# A nanobody on the helix and strand of a BON domain

A single tyrosine, the only one in the target's sequence, marked the strand along one side of this binding site. Beside it ran a helix bearing alanines and other nonpolar residues, with a lysine and a glutamine near one end and an aspartate near the other. The target was a BON domain-containing protein from Betaproteobacteria, and the binder was a nanobody of 120 residues.

Target sequence: MKMQLHALPFDSQIRVLKAVDDQIITAKIQTALVQHESMQHAFIHVQTFAGGVELTGWVSKAAQKQLAVALAADIQGVSYVVNNLSVRG

Starting nanobody: DVQLVESGGGLVQPGGSLRLSCAASGDIFVIPSMGWYRQAPGKQRELVATISYTGITNYADSVKGRFTISRDNAKNTVYLQMNSLRPEDTAVYYCNARVSLRNGPIEDYWGQGTLVTVSS

Backbone model:
């Protein structure tokens, strides 16, 4: 690819970079969820598209929903999060 | 809609202390990050401190050891304890929150600022 990123308007350059990074974003979110001591007893599937993240699956405590969204939102390139997690006690 | 309201600013002598507070209200699901920025006259707005939902902090070098950021997740409130204040700390201090609404974009919100003046 020889597209010169800096020849695009600034907002378009940002969107292109985010699209390239979706696989990296998913991996970073998955790592953060697996490694966080308060995310035990949860099963979360992560999909990323154009900087938007969808979380599906289940958590054992309601507070884990907020934590999962916060961990995903802290990853560079994430512009919104769709929270489709359920709580199963 | 989300609103941030700062409080705690004022006039203080060099070496003194102030505690800033900022409460976020509105339709909020979670606030991944909260922080404080400041802007002195004629200067660019600069980062003072940030704190994540899980308590991870970051400080500007100029305030390390003197300022402490903390948050209360149940109240959606962030605090800045400012000790050993110096005249160069004089600025308008702005609260920032990176907010996730229920199923929506993650957006930055800003307070209107609170003035801190350090002067004899």
């Amino acid at each position: 690819m020889k597209m010169q990123l800096h020849a695009l308007p600034f907002d378009s350059q940002i969107r292109v970079l985010k699209a390239v990074d979706d696989q990296i974003i998913t991996a970073k979110i998955q790592t953060a969820l697996v490694q966080h001591e308060s995310m035990q007893h949860a099963f979360i599937h992560v999909q990323t598209f154009a900087g938007g993240v969808e979380l599906t699956g289940w958590v054992s405590k309601a507070a884990q929903k907020q934590l999962a969204v916060a961990l995903a939102a802290d990853i560079q390139g994430v512009s919104y999060v769709v929270n489709n997690l359920s709580v199963r006690g | 809609d989300v609103q941030l309201v700062e409080s705690g600013g004022g006039l203080v002598q060099p070496g003194g202390s102030l505690r800033l507070s900022c409460a976020a209200s509105g339709d909020i699901f979670v606030i991944p990050s909260m922080g404080w920025y400041r802007q002195a006259p004629g200067k660019q707005r600069e980062l003072v401190a940030t704190i994540s939902y899980t308590g991870i902090t970051n400080y500007a070098d100029s305030v390390k050891g003197r300022f402490t950021i903390s948050r209360d997740n149940a109240k959606n409130t962030v605090y800045l304890q400012m000790n050993s204040l110096r005249p160069e700390d004089t600025a308008v201090y702005y609260c920032n929150a990176r907010v996730s609404l229920r199923n929506g974009p993650i957006e930055d919100y800003w307070g209107q600022g609170t003035l801190v003046t350090v002067s004899s």

Every structure and outcome here was predicted by computer, and none was checked by experiment. Residues are numbered sequentially along each chain, without an antibody numbering scheme.

In the starting model, the nanobody's CDR1 loop laid Phe29, Val30 and Pro32 on the target helix. In CDR2, Tyr53 joined them and Thr54 rested against the target's His36, while CDR3 reached across to the strand bearing the target's Tyr80. Each step altered the template, meaning the best design up to that point, and was judged against it.

## The helix face and its margins

The first step, p.Arg98Leu, gave a poorer predicted binder. Arg98, in the nanobody's CDR3, had hydrogen-bonded to the backbone of the target's Ala73 and Val78, where the helix gives way to a loop. With leucine, the complex could not be modelled reliably. Backbone carbonyls are natural partners for arginine, and a leucine side chain has no hydrogen bonds to offer them. Arg98 stayed.

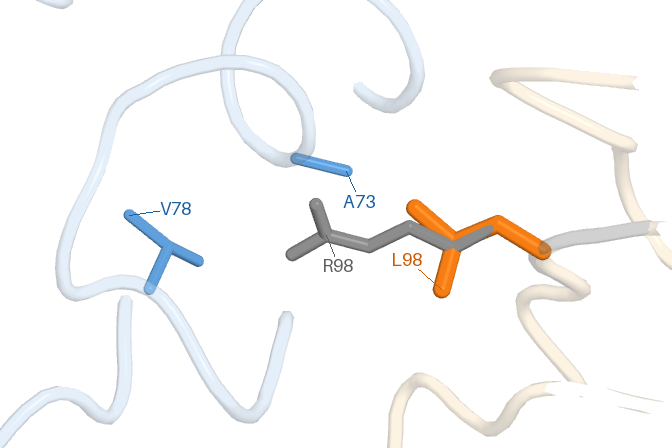
The change p.Arg98Leu near target Ala73 and Val78, with the old side chain gray, the new one orange and target residues blue. The close-ups each come from a single predicted structure, whose polar contacts are dashed; the text goes by what most predictions agree on, which may be fewer bonds.

The p.Phe29Ser variant was a poorer predicted binder too. The CDR1 phenylalanine had lain across the target's Lys65, Gln66 and Val69, and serine left the docking uncertain. Lysine and glutamine have hydrocarbon stems beneath their polar tips, so an aromatic ring can cover them together with a valine. Serine was probably too small and polar for that job.

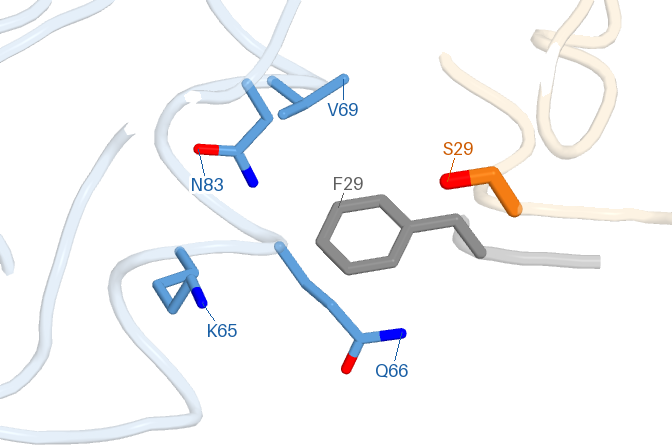
The change p.Phe29Ser beside target Lys65, Gln66, Val69 and Asn83.

## CDR3 along the strand

With p.Gly104Thr, the nanobody became a poorer predicted binder. Gly104 had only grazed the target's Tyr80 and Val81, yet the variant found no dependable placement. So light a contact did not explain the loss. Glycine permits backbone shapes that other residues resist, and the loop may have needed that freedom.

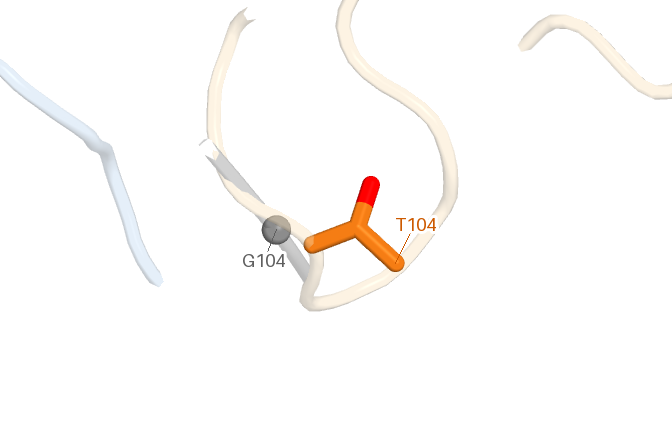
The change p.Gly104Thr, with no target residue close enough to be drawn.

Next door, p.Pro105Arg produced a better predicted binder and became the template. Proline had made only glancing contact with the target's Ser79 and Tyr80, whereas arginine settled against Tyr80. Its long chain and flat guanidinium group suit an aromatic ring, and removing proline may also have freed the backbone.

Other contacts appeared as well. The nanobody's Val30 reached target Ala70, its Pro32 reached Asp74, and the backbone of its Asn103 hydrogen-bonded to Tyr80. In this template, Gly104 also formed a main-chain hydrogen bond with the target's Val81.

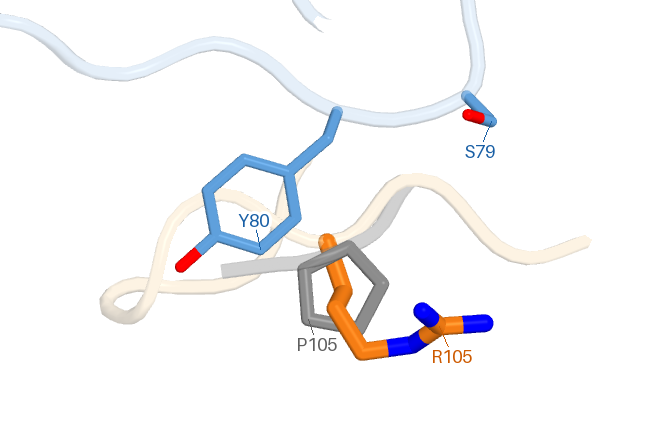
The change p.Pro105Arg next to target Ser79 and Tyr80.

The combination p.Tyr53Asp + p.Gly104Met was a far poorer predicted binder. Tyr53 had covered the target's Gln66, Leu67 and Ala70, and Gly104 had paired with Val81, but the variant could not be placed with confidence. Aspartate put a charge on a largely nonpolar patch, while methionine added bulk beside the strand. Either could have been responsible.

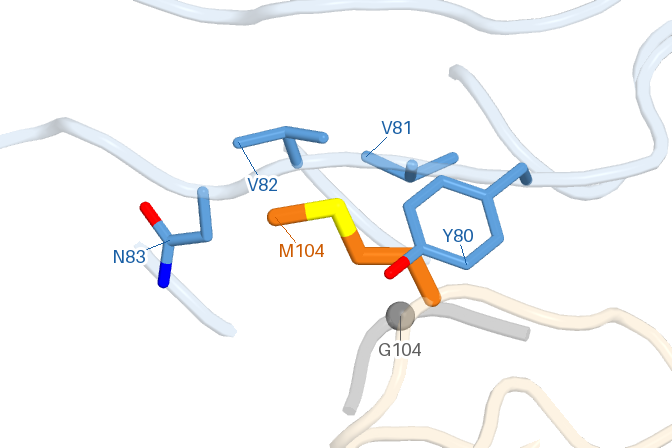
The change p.Gly104Met, with the variant laid onto the earlier design's pose, near target Tyr80, Val81, Val82 and Asn83.

A far poorer predicted binder also came from p.Gly104Glu + p.Ile106Tyr. Ile106 had nestled among the target's Ala73, Ser79 and Tyr80 and bonded to Ser79 backbone to backbone, much as Gly104 did to Val81. No trustworthy complex emerged once both were replaced. Larger side chains may have obstructed the close approach that such bonds require, though this step could not separate the two changes.

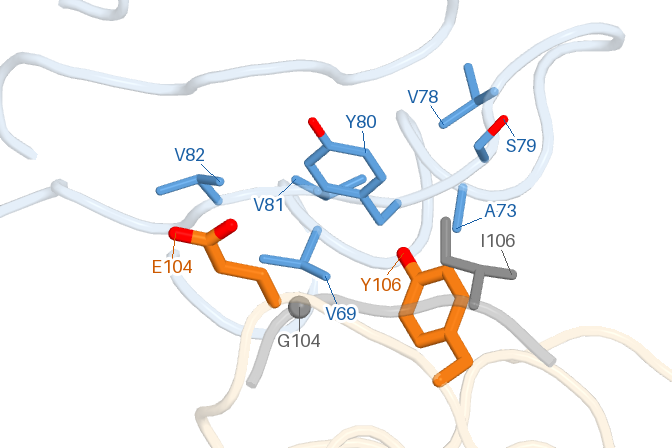
The changes p.Gly104Glu + p.Ile106Tyr, with target residues including Ala73, Ser79, Tyr80 and Val81.

The step p.Asn103Tyr + p.Gly104Val yielded a far poorer predicted binder. These neighbours had used their backbones to hydrogen-bond to the target's Tyr80 and Val81, respectively, and the variant had no convincing bound arrangement. Side chains can disturb backbone bonds by reshaping a loop, which may have happened here. Neither change could be blamed alone, and the template kept both original residues.

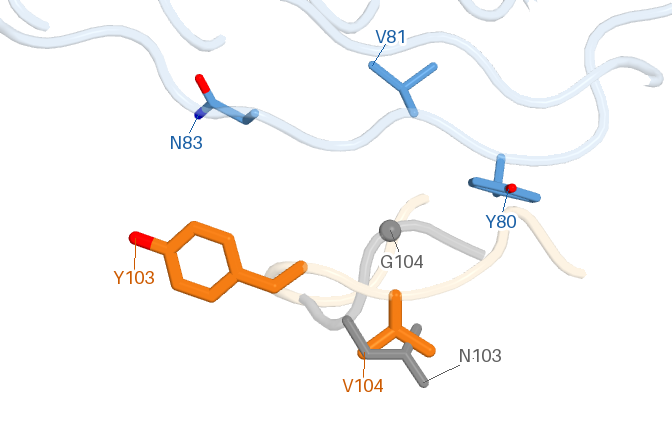
The changes p.Asn103Tyr + p.Gly104Val near target Tyr80, Val81 and Asn83.

The change p.Ile106Val made a better predicted binder and was carried forward. Valine kept isoleucine's contacts with the target's Ala73, Ser79 and Tyr80, including the main-chain bond to Ser79. The unchanged contacts did not account for the gain. One carbon shorter but still branched and nonpolar, valine may simply have fitted more comfortably between helix and strand.

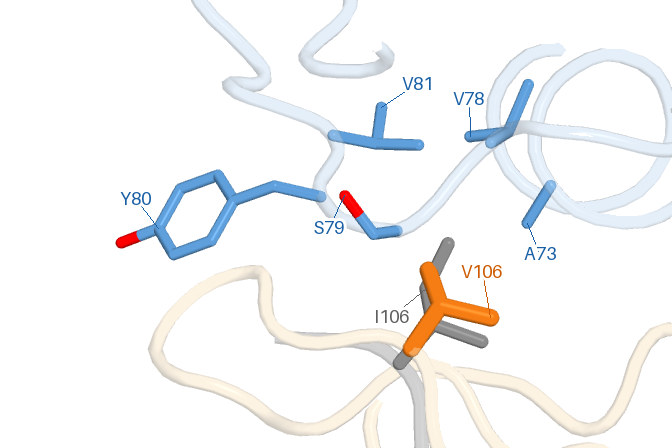
The change p.Ile106Val among target Ala73, Val78, Ser79, Tyr80 and Val81.

## The helix around the target's Asp74

In CDR2, p.Thr54Tyr resulted in a poorer predicted binder. Threonine had rested only on the target's His36. Tyrosine kept that contact, extended to Leu67 and Leu71, and hydrogen-bonded to Asp74. The broader footprint left the result unexplained, although fitting the ring may have cost strain or buried polar groups. Thr54 was retained.

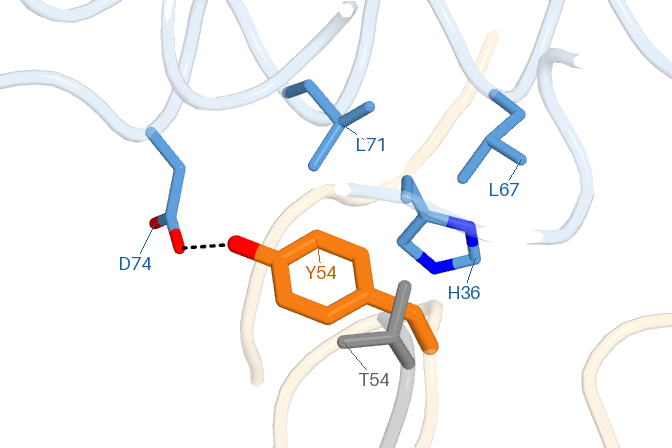
The change p.Thr54Tyr beside target His36, Leu67, Leu71 and Asp74.

Together, p.Ser33Arg + p.Ser100Ala gave a better predicted binder, and both entered the template. In CDR1, Ser33 had hydrogen-bonded to the target's Asp74, and arginine turned that link into a salt bridge. In CDR3, Ala100 only brushed the target's Val69 and Ala73, as serine had. Charge pairing was the more visible explanation, but alanine might also have suited its nonpolar surroundings, and neither change was tested alone.

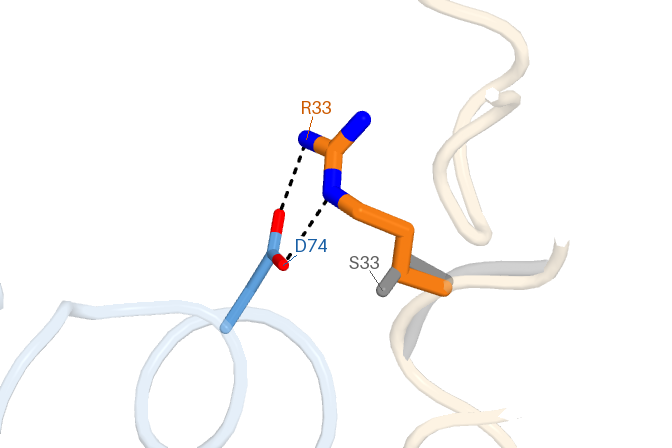
The change p.Ser33Arg next to target Asp74.

After p.Pro32Phe, the design was a far poorer predicted binder. This CDR1 proline had sat against the target's Ala70, Ala73 and Asp74, and phenylalanine left no reliable model of the complex. Alanines let a partner come close to the helix backbone, so there was probably no room for a large ring.

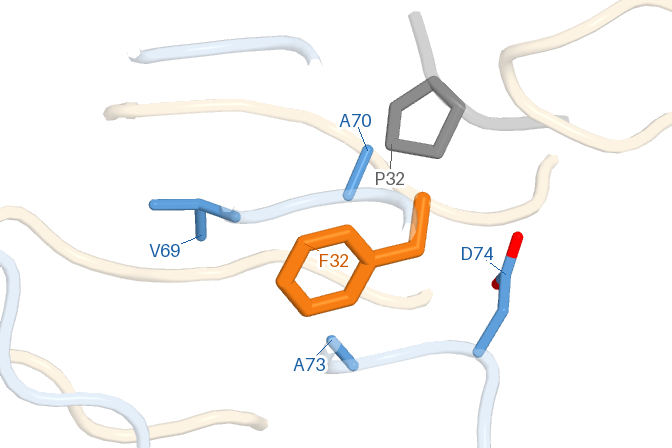
The change p.Pro32Phe near target Val69, Ala70, Ala73 and Asp74.

At the same position, p.Pro32Ala was about as good a predicted binder as the template. Alanine preserved the contacts with the target's Ala70, Ala73 and Asp74. Read alongside the phenylalanine result, this suggested that small size mattered more than proline's rigidity. With nothing gained, the template kept Pro32.

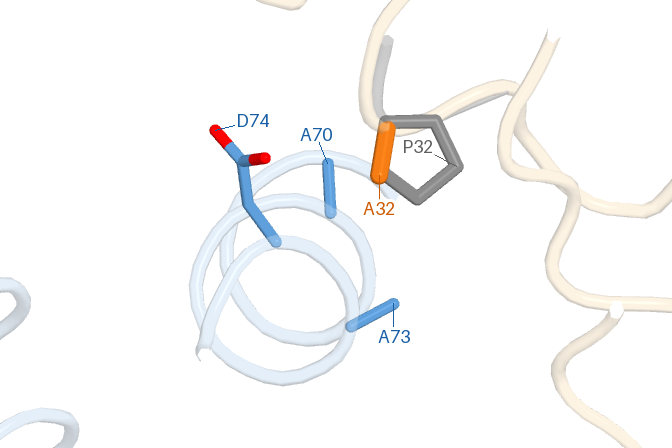
The change p.Pro32Ala against target Ala70, Ala73 and Asp74.

## Strand and helix under CDR3 and CDR2

The p.Gly104Ile step led to a poorer predicted binder. Isoleucine kept glycine's main-chain bond to the target's Val81 and added contact with Tyr80, while the nanobody's Phe29 gained a backbone hydrogen bond to target Gln66. However, Tyr80 lost both its bond from Asn103 and its contact with Arg105, and Val30 parted from Gln66. The new side chain appeared to make room for itself at its neighbours' expense.

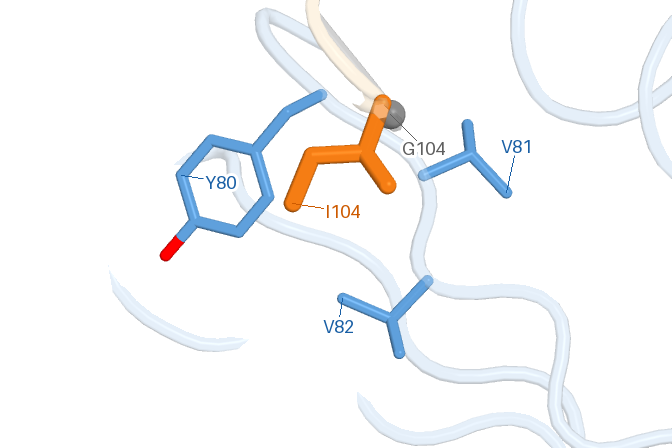
The change p.Gly104Ile beside target Tyr80, Val81 and Val82.

Introducing p.Ala100Asp made a far poorer predicted binder. Alanine had lightly touched the target's Val69 and Ala73, and with aspartate the binding position became uncertain. Serine and alanine had both been accommodated here. A larger, charged group probably had to shed water against a nonpolar surface that offered it no partner.

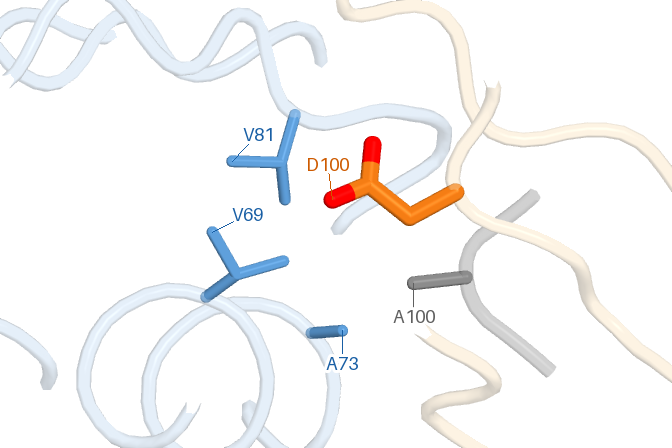
The change p.Ala100Asp near target Val69, Ala73 and Val81.

The variant carrying p.Gly104Leu was a far poorer predicted binder. Leucine preserved the main-chain bond to the target's Val81 and lay against Tyr80, Val81 and Val82. The nanobody's Phe29 again gained a backbone bond to Gln66 but lost contact with Lys65, and the bond from Asn103 to Tyr80 disappeared once more. Every design that replaced Gly104 had fared worse, suggesting that its flexibility or lack of bulk outweighed any added packing.

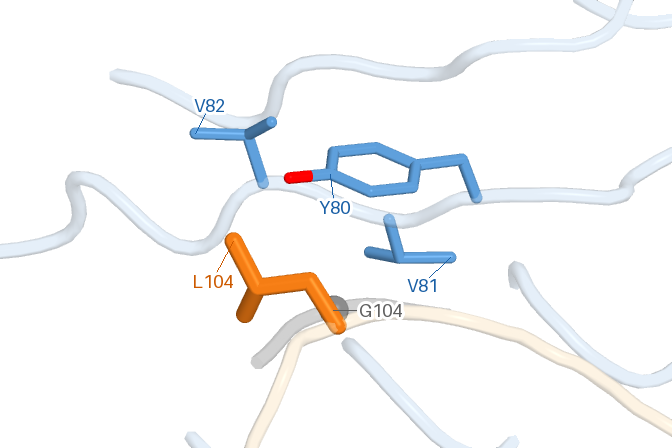
The change p.Gly104Leu beside target Tyr80, Val81 and Val82.

On its own, p.Val106Tyr gave a far poorer predicted binder. Valine had fitted against the target's Ala73, Ser79 and Tyr80 while bonding to the Ser79 backbone, whereas the tyrosine variant could not be docked convincingly. Tyrosine here had earlier been paired with a change at Gly104, and in this template it was enough to cause a large loss unaided. The order of valine, then isoleucine, then tyrosine pointed to limited space.

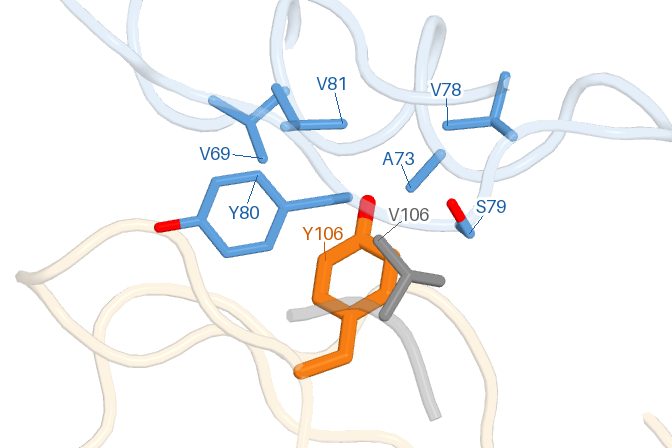
The change p.Val106Tyr, with target residues including Val69, Ala73, Ser79 and Tyr80.

The pair p.Tyr53Gln + p.Arg105Trp was a poorer predicted binder and was set aside. In this template Tyr53 had touched the target's Leu67 and Ala70, but glutamine reached only Ala70. Tryptophan lay against Tyr80 as arginine had, and the nanobody's Val30 lost contact with Gln66. Reduced coverage of the helix was a plausible cause, though a cost from tryptophan could not be excluded.

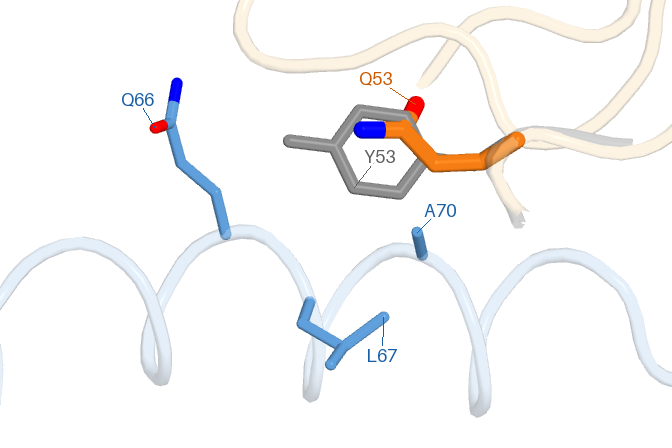
The change p.Tyr53Gln near target Gln66, Leu67 and Ala70.

## The assembled interface

The best design overall carried p.Ser33Arg + p.Ser100Ala + p.Pro105Arg + p.Ile106Val. It was a far better predicted binder than the starting nanobody, and its interface was modelled with confidence.

Final nanobody: DVQLVESGGGLVQPGGSLRLSCAASGDIFVIPRMGWYRQAPGKQRELVATISYTGITNYADSVKGRFTISRDNAKNTVYLQMNSLRPEDTAVYYCNARVALRNGRVEDYWGQGTLVTVSS

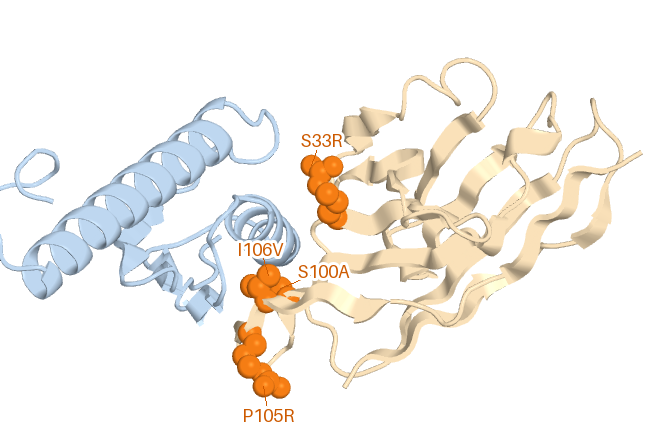
The whole final complex, with the target pale blue, the nanobody pale orange and the side chains that differ from the start as orange spheres.

On the target helix, the predictions favored an aromatic residue at nanobody position 29, covering Lys65, Gln66 and Val69, and a small one at position 32, facing Ala70 and Ala73. The nanobody's Val30 and Tyr53 completed that cover, although neither was changed in isolation. At the end of the helix, they favored arginine at position 98 for the backbone of target Ala73 and Val78. Arginine at 33, paired with target Asp74, was favored in company with alanine at 100.

Along the strand, the predictions favored a close backbone approach: glycine at nanobody position 104 opposite target Val81, compact valine at 106 opposite Ser79, and arginine at 105 against Tyr80, which also took a backbone bond from Asn103. They disfavored bulky rings at 32 and 106, aspartate at 100, and every side chain tried at 104. Tyrosine at 54 was disfavored despite reaching more of the target. Overall, the predictions favored a close fit that preserved the backbone hydrogen bonds over extra contact from larger side chains.